# Mutating a nanobody against a Salinibacter ruber protein

The target is a nucleotidyltransferase domain-containing protein from Salinibacter ruber.

Target sequence: MTVSATNRSKTPPDTSQFARRIIKRLRGIGVRKIILFGSQVWGEPHSDSDLDVLVVLGDSEDPRTSAEKAALYRRVSRPLRDLQREWPLDLLVHSEGMHRNFRARDSAFVRKVLDEGKVIYDASD

Starting nanobody, numbered sequentially along its chain: EVQLVESGGGLVQPGGSLRLSCTTSTSLKRIYALGWYRQAPGKQRELVASIIGPDFITYADSMKGRFTISRDNARNTVFLEMNNLTTEDTAVYYCNAAAYTDTDDDGDYWGQGTQVTVSS

A model of the two together, with the target as the first chain:
């Protein structure tokens, strides 16, 4: 019994155009920094891979409850809703304090995100 | 508005090199993407290379290894170094910038273009 593969893979999404659209959609919500990471940045992307995105919000208090964490996440995810339909995003959202804690961890993942991730927006520039 | 001025185009023989420059007029802190596009006669404009934010650089597949995009932040200038040129690289090359503006919808700005002609 032989199974034949007949479907063509989708063309990989254009990461640079999606990055531009992400930055544009997040105008005015107080973003400090946006970092792309994961397979689309570190490896050979393919059309089925999610785009891994870390957004650091400035001028936000650190969340203390699950509801406050959800509100922080929705502040970022809501403007990106239509983009997520086109290319699924693995979205991480940090307050400034959450990001300081993230940076302070000494794990292989954290080091790779910070050292090899691609910063596509930085408000301090 | 953001103004972009390209220079460095011209006539070059196959196998040759050119360096394009694009100077932005802006003190706007909201330029978040810079890039080079090209349009050959009878074809659609296509991406050549881009820089998004401080360090995310992308090349179209056919330009990898031959073309290098770079920037000089002190002079508000983006460059395209083109090596090993072929006749298929003949096109008008355009500089592009994306920026936040007072009018949220006018984020893309284009230069007038510089002609690159690769011919024996």
């Amino acid at each position: 019994m032989t199974v034949s593969a007949t479907n063509r893979s989708k063309t990989p999404p254009d990461t640079s155009q999606f990055a531009r659209r992400i930055i544009k959609r997040l105008r005015g919500i107080g973003v400090r920094k946006i970092i792309l990471f994961g397979s689309q940045v570190w490896g050979e992307p393919h059309s089925d891979s999610d785009l891994d995105v870390l957004v650091v919000l400035g001028d936000s208090e650190d969340p203390r409850t699950s509801a406050e964490k959800a509100a922080l996440y929705r502040r970022v995810s809501r403007p990106l809703r239509d983009l997520q339909r086109e290319w699924p995003l693995d979205l991480l959202v940090h307050s400034e304090g959450m990001h300081r804690n993230f940076r302070a961890r000494d794990s292989a993942f954290v080091r790779k995100v910070l050292d090899e991730g691609k910063v596509i927006y930085d408000a301090s520039d | 508005e953001v103004q972009l001025v390209e220079s460095g185009g011209g006539l070059v023989q196959p196998g040759g090199s050119l360096r394009l420059s694009c100077t932005t007029s802006t003190s706007l802190k909201r330029i978040y993407a810079l890039g080079w596009y090209r349009q050959a006669p009878g074809k659609q404009r296509e991406l050549v290379a881009s820089i998004i934010g401080p360090d995310f650089i992308t090349y179209a597949d056919s330009m990898k290894g031959r073309f290098t995009i770079s920037r000089d932040n002190a002079r508000n200038t983006v460059f395209l170094e083109m090596n090993n040129l072929t006749t298929e690289d003949t096109a008008v090359y355009y500089c592009n910038a994306a920026a936040y503006t007072d009018t949220d919808d006018d984020g893309d700005y284009w230069g007038q273009g510089t002609q690159v002609t690769v011919s024996s």

Every structure and outcome here is a computed prediction, not a measurement.

## 1. Positions 52 and 55

What happens with valine in place of Ile52 and arginine in place of Asp55? In the nanobody's CDR2 loop, Ile52 rests against target Ser16, Ala19, Arg20 and Ile120, while Asp55 hydrogen-bonds to the backbone of target Val119.

Predicted affinity is far lower, so the starting design remains the incumbent. The variant cannot be placed reliably on the target, leaving no contacts to explain the loss.

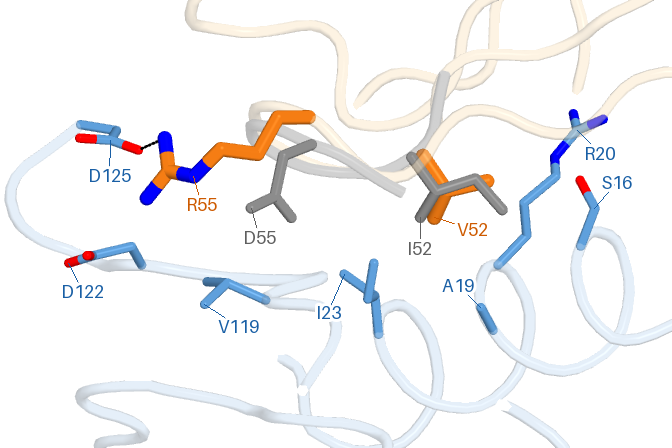
Valine in place of Ile52 and arginine in place of Asp55, with old side chains gray, new ones orange and target residues, including Arg20 and Val119, blue. In every panel, a dashed line is a polar contact in that particular model; the description keeps to bonds found in a majority of the models.

## 2. Position 101

How does arginine fare in place of Thr101, a CDR3 residue whose backbone hydrogen-bonds to target Arg27?

The variant underperforms in silico. Arg101 only grazes Arg27, and binder Tyr100 loses its hydrogen bond to the backbone of target Ile23. Repulsion between the arginines may unsettle the loop.

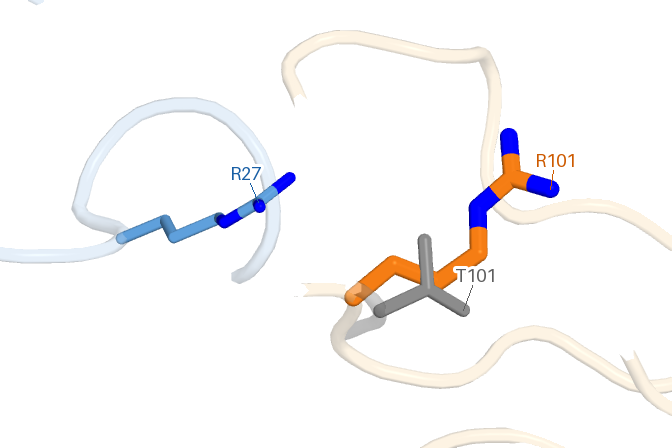
Arginine in place of Thr101, beside target Arg27.

## 3. Positions 52 and 100

What about arginine in place of Ile52 and glycine in place of Tyr100? Ile52 lies between the target's helix and strand residue Ile120; Tyr100 contacts target Ile23, Arg27 and Tyr121.

This pair is predicted to diminish binding sharply, and no dependable complex emerges. Burying a charge or removing an aromatic ring could each be costly.

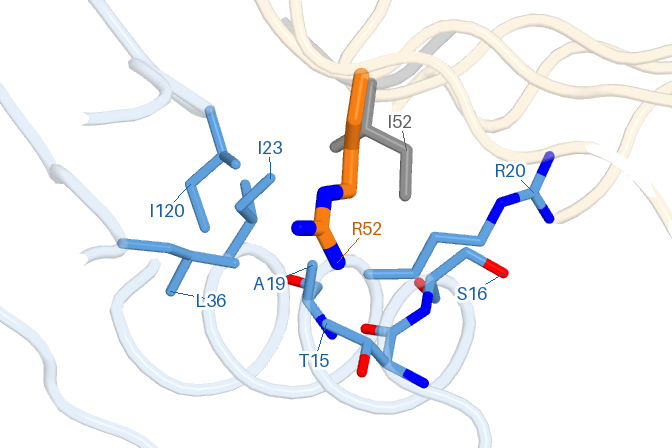
Arginine in place of Ile52, overlaid on the earlier pose near target Ala19, Arg20 and Ile120.

## 4. Positions 56 and 100

What comes of leucine in place of Phe56 and phenylalanine in place of Tyr100? Phe56 touches target Thr15, Ala19, Leu36, Lys118 and Ile120, and Tyr100 hydrogen-bonds to the backbone of target Ile23.

The variant outperforms in silico and becomes the incumbent. Leu56 retains target Lys118 and Ile120, and Phe100 lies against target Ile23 and Arg27 without the hydrogen bond. Binder Asp55 settles against target Lys118 and Val119, pairing backbones with the latter. The smaller leucine may let CDR2 approach the strand, though neither mutation is tested alone.

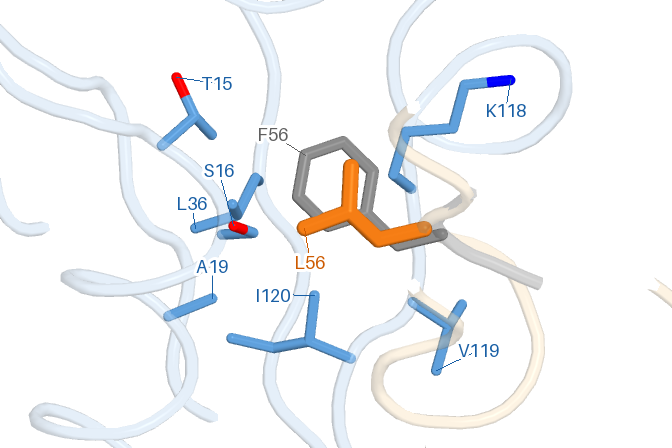
Leucine in place of Phe56, near target Leu36, Lys118 and Ile120.

## 5. Positions 54 and 58

How does the model respond to arginine in place of Pro54 and valine in place of Thr58? Pro54 sits against target Val119 and Ile120, and Thr58 against target Ser16.

Predicted affinity is higher, and both mutations are carried forward. Arg54 makes a backbone hydrogen bond with target Val119 and salt bridges with target Asp122 and Asp125, despite the nearby positive charge of target Lys33. Val58 still meets Ser16. Arginine offers a charge and a backbone NH that proline lacks, a plausible advantage, although valine may contribute too.

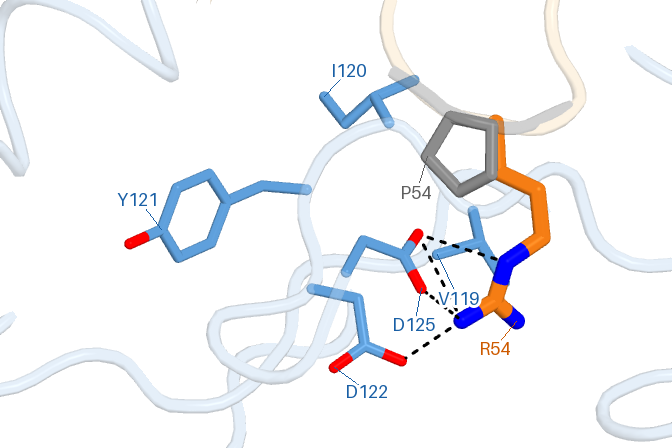
Arginine in place of Pro54, with target Val119, Asp122 and Asp125.

## 6. Position 50

What does aspartate do in place of Ser50, which only brushes target Ser16 and Arg20?

It is predicted to boost binding and joins the incumbent. Asp50 hydrogen-bonds to Ser16 and forms a salt bridge with Arg20. Its carboxylate probably satisfies polar partners that serine could hardly reach.

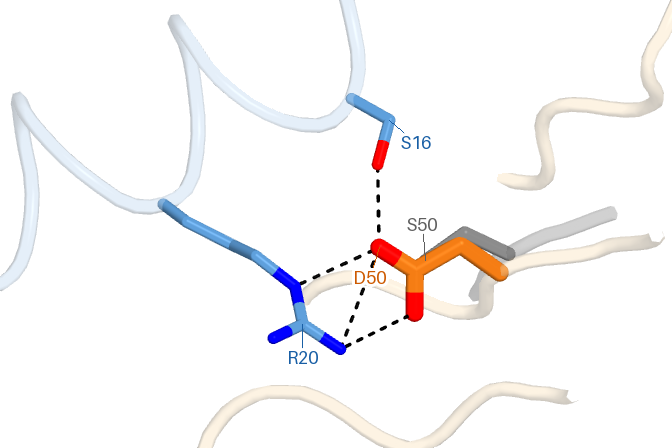
Aspartate in place of Ser50, with target Ser16 and Arg20.

## 7. Positions 33 and 107

What follows from valine in place of Ala33 and threonine in place of Gly107? Ala33, in CDR1, contacts target Arg20, while Gly107 skims target Lys24.

By the model, this variant is much less likely to bind. Val33 still meets Arg20, and Thr107 has no lasting target contact. The contacts do not explain so large a drop.

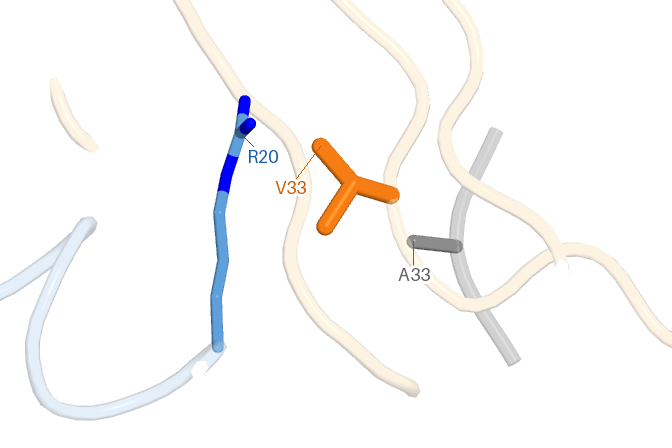
Valine in place of Ala33, beside target Arg20.

## 8. Position 106

What is the effect of glutamate in place of Asp106, which makes only marginal contact with target Lys24?

Predicted affinity is essentially unchanged, and the incumbent keeps aspartate. Glu106 does form a salt bridge with Lys24, but the cost of desolvating and ordering two flexible side chains may cancel the gain.

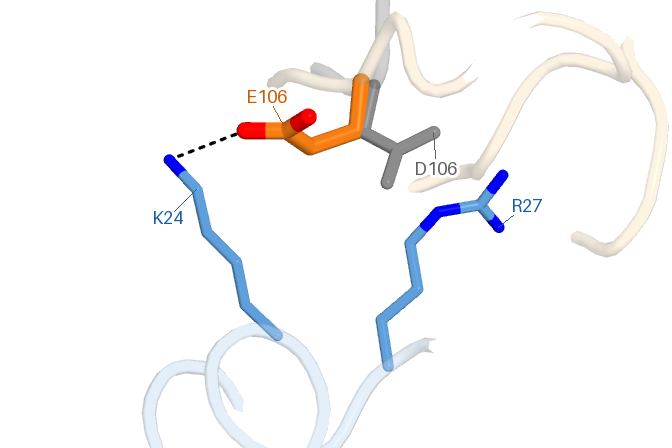
Glutamate in place of Asp106, with target Lys24 and Arg27.

## 9. Positions 53 and 54

How do serine in place of Gly53 and glycine in place of Arg54 fare? Gly53 lightly contacts target Val119 and Ile120, while Arg54 bridges to target Asp122 and Asp125.

The variant underperforms badly in silico. Ser53 leans on Ile120, but the salt bridges vanish, as do the backbone-to-backbone bonds from binder positions 54 and 55 to Val119. Lost charge pairing and disturbed strand pairing may both matter.

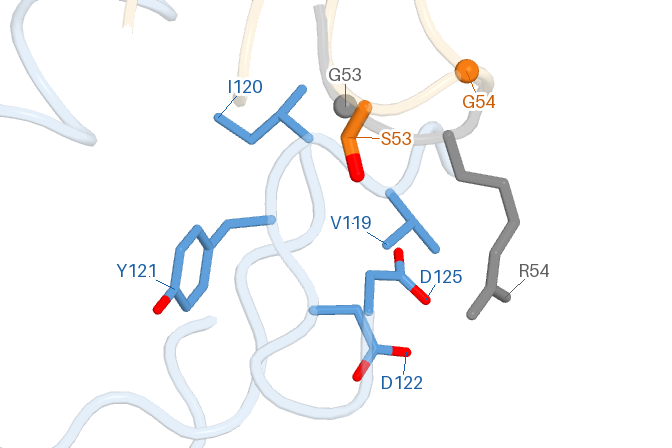
Serine in place of Gly53 and glycine in place of Arg54, with the old binder overlaid on the new pose near target Val119, Asp122 and Asp125.

## 10. Positions 56 and 58

What if two starting residues return, phenylalanine in place of Leu56 and threonine in place of Val58? Leu56 touches target Lys118 and Ile120, and Val58 touches target Ser16.

Predicted affinity is much lower. Phe56 regains target Thr15, Ala19 and Leu36, and Thr58 stays against Ser16, but binder Asp55 no longer nestles against target Val119. Together with variant 4, this suggests that the ring's broader contact compromises the fit along the strand, though threonine's share is unknown.

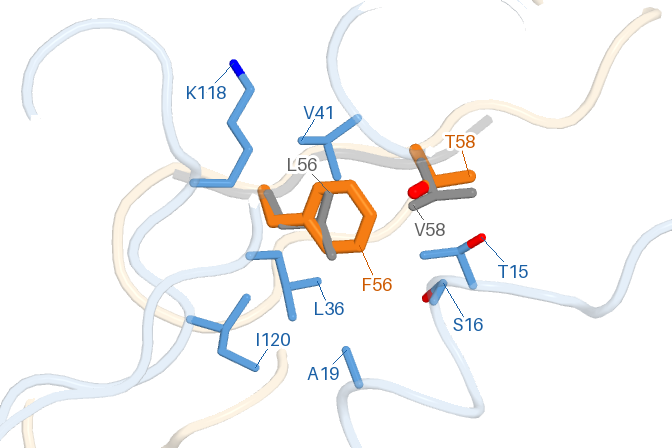
Phenylalanine in place of Leu56 and threonine in place of Val58, near target Ser16, Leu36 and Ile120.

## 11. Positions 32 and 100

What results from tryptophan in place of Tyr32 and isoleucine in place of Phe100? In the incumbent, Tyr32 covers target Arg20 and Ile23, and Phe100 meets target Ile23, Arg27 and Tyr121.

The pair is predicted to diminish binding greatly. Trp32 adds target Lys24, but Ile100 keeps only Arg27, to which binder Thr101 loses its hydrogen bond. A branched side chain may substitute poorly for the flat ring, or tryptophan may be too bulky.

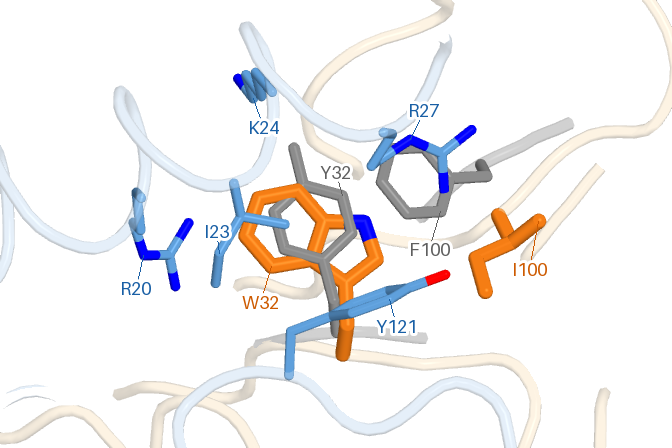
Tryptophan in place of Tyr32 and isoleucine in place of Phe100, with target Ile23, Lys24 and Arg27.

## 12. Positions 32 and 56

What about threonine in place of Tyr32 and histidine in place of Leu56? Tyr32 rests on target Arg20 and Ile23, and Leu56 on target Lys118 and Ile120.

The model makes this variant far less likely to bind and finds no trustworthy arrangement. Both mutations could weaken hydrophobic contact, but that is conjecture.

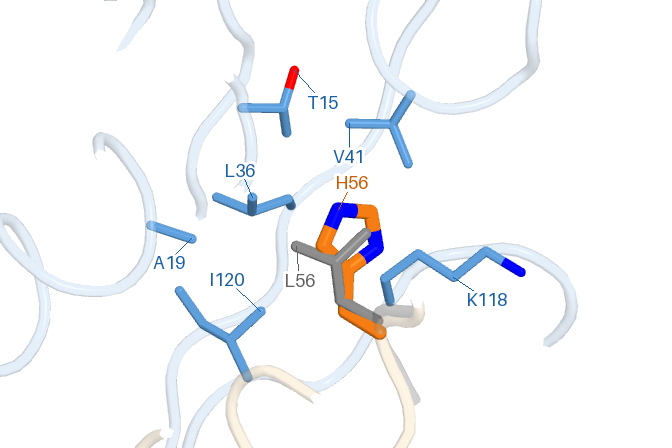
Histidine in place of Leu56, overlaid on the earlier pose near target Leu36, Lys118 and Ile120.

## 13. Position 53

How does threonine do in place of Gly53, which just grazes target Val119 and Ile120?

It underperforms by a wide margin in silico. Thr53 contacts Ile120 and hydrogen-bonds to its backbone, but binder Arg54 loses its backbone bond to Val119. As may also happen with serine in variant 9, a side chain here seems to disrupt strand pairing.

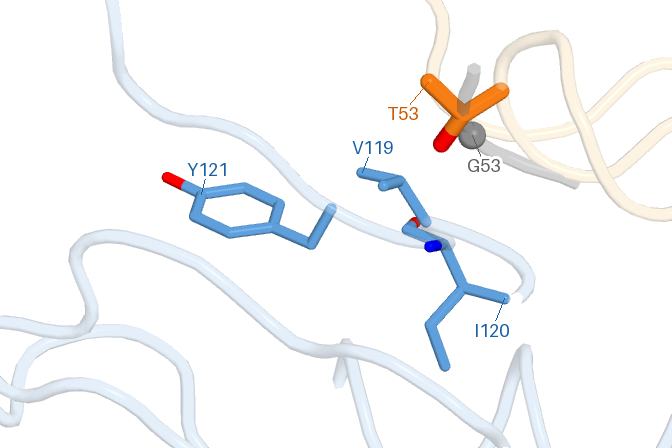
Threonine in place of Gly53, with target Val119, Ile120 and Tyr121.

## 14. Positions 52 and 107

What happens with valine in place of Ile52 and alanine in place of Gly107? Ile52 now contacts target Ser16, Ala19 and Ile120, while Gly107 brushes target Lys24.

Predicted affinity is higher, making this the incumbent. Val52 keeps those partners and adds target Arg20; Ala107 has no persistent contact. Binder Gly53 pairs backbones with Ile120, binder Asp50 hydrogen-bonds to target Gln17, and binder Leu56 reaches target Thr15. Binder Thr101 and Asp108 lose their bonds to target Arg27 and Arg20, respectively.

The smaller valine may seat CDR2 more closely, though alanine could contribute. Valine also appears in variant 1, so that loss may reflect Arg55 or the earlier sequence context.

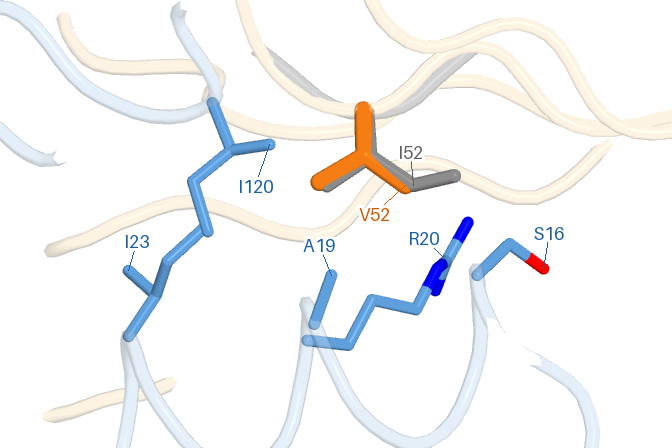
Valine in place of Ile52, among target Ser16, Ala19, Arg20 and Ile120.

## 15. Positions 100 and 108

What comes of valine in place of Phe100 and serine in place of Asp108? Phe100 lies against target Ile23 and Arg27, while Asp108 scarcely reaches target Arg20 and Lys24.

The variant underperforms in silico. Val100 only skims Arg27, Ser108 has no stable partner, and binder Asp106 loses the salt bridge it makes to target Lys24 in the incumbent. Losing the ring is a plausible cause, though it is not isolated.

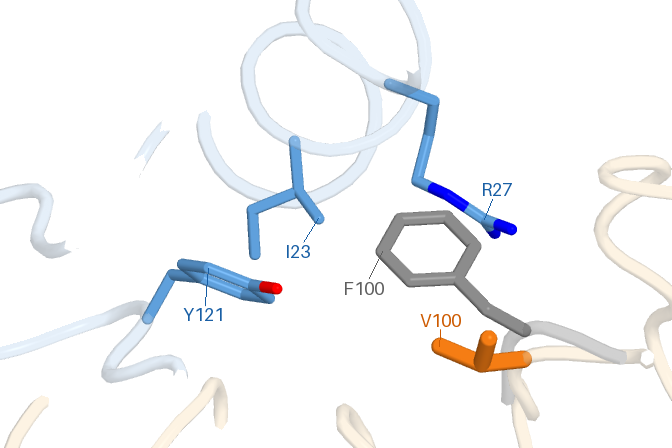
Valine in place of Phe100, with target Ile23, Arg27 and Tyr121.

## The resulting design

Variant 14 is the best overall, with a confidently modelled interface and far higher predicted affinity than the start. It carries Asp50, Val52, Arg54, Leu56, Val58, Phe100 and Ala107.

Final sequence: EVQLVESGGGLVQPGGSLRLSCTTSTSLKRIYALGWYRQAPGKQRELVADIVGRDLIVYADSMKGRFTISRDNARNTVFLEMNNLTTEDTAVYYCNAAAFTDTDDDADYWGQGTQVTVSS

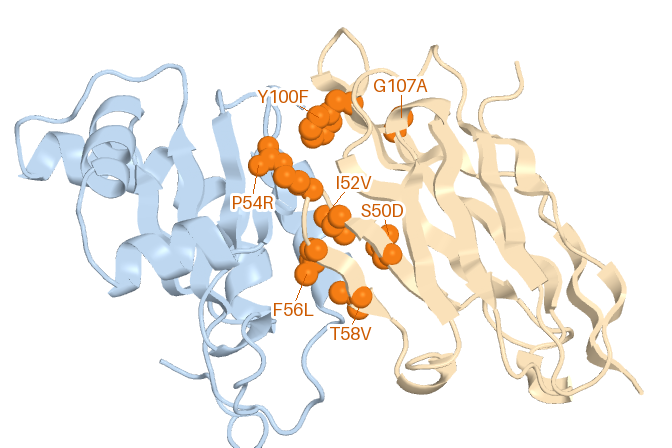
The final complex, with the target pale blue, the binder pale orange and side chains that differ from the start as orange spheres.

## What the predictions favor

The predictions favor a CDR2 whose backbone, at binder positions 53 to 55, pairs with target Val119 and Ile120. That goes with glycine at 53, arginine at 54 reaching target Asp122 and Asp125, and modest aliphatic side chains at 52, 56 and 58.

Along the target helix, they favor aspartate at binder position 50, facing target Ser16, Gln17 and Arg20; this is the only gain traced to a single mutation. Binder Tyr32 and a small Ala33 lie against Arg20, while binder Tyr37 and Asn96 hydrogen-bond to Gln17 and Arg20, respectively. An aromatic ring at binder position 100 covers target Ile23 and Arg27.

In the binder, the predictions argue directly against threonine at 53 and arginine at 101. Paired mutations also caution against arginine at 52 or 55, a ring at 56, replacing Tyr32, enlarging Ala33 and removing the ring at 100. Extra contacts alone do not ensure higher predicted affinity, especially when they cost backbone pairing.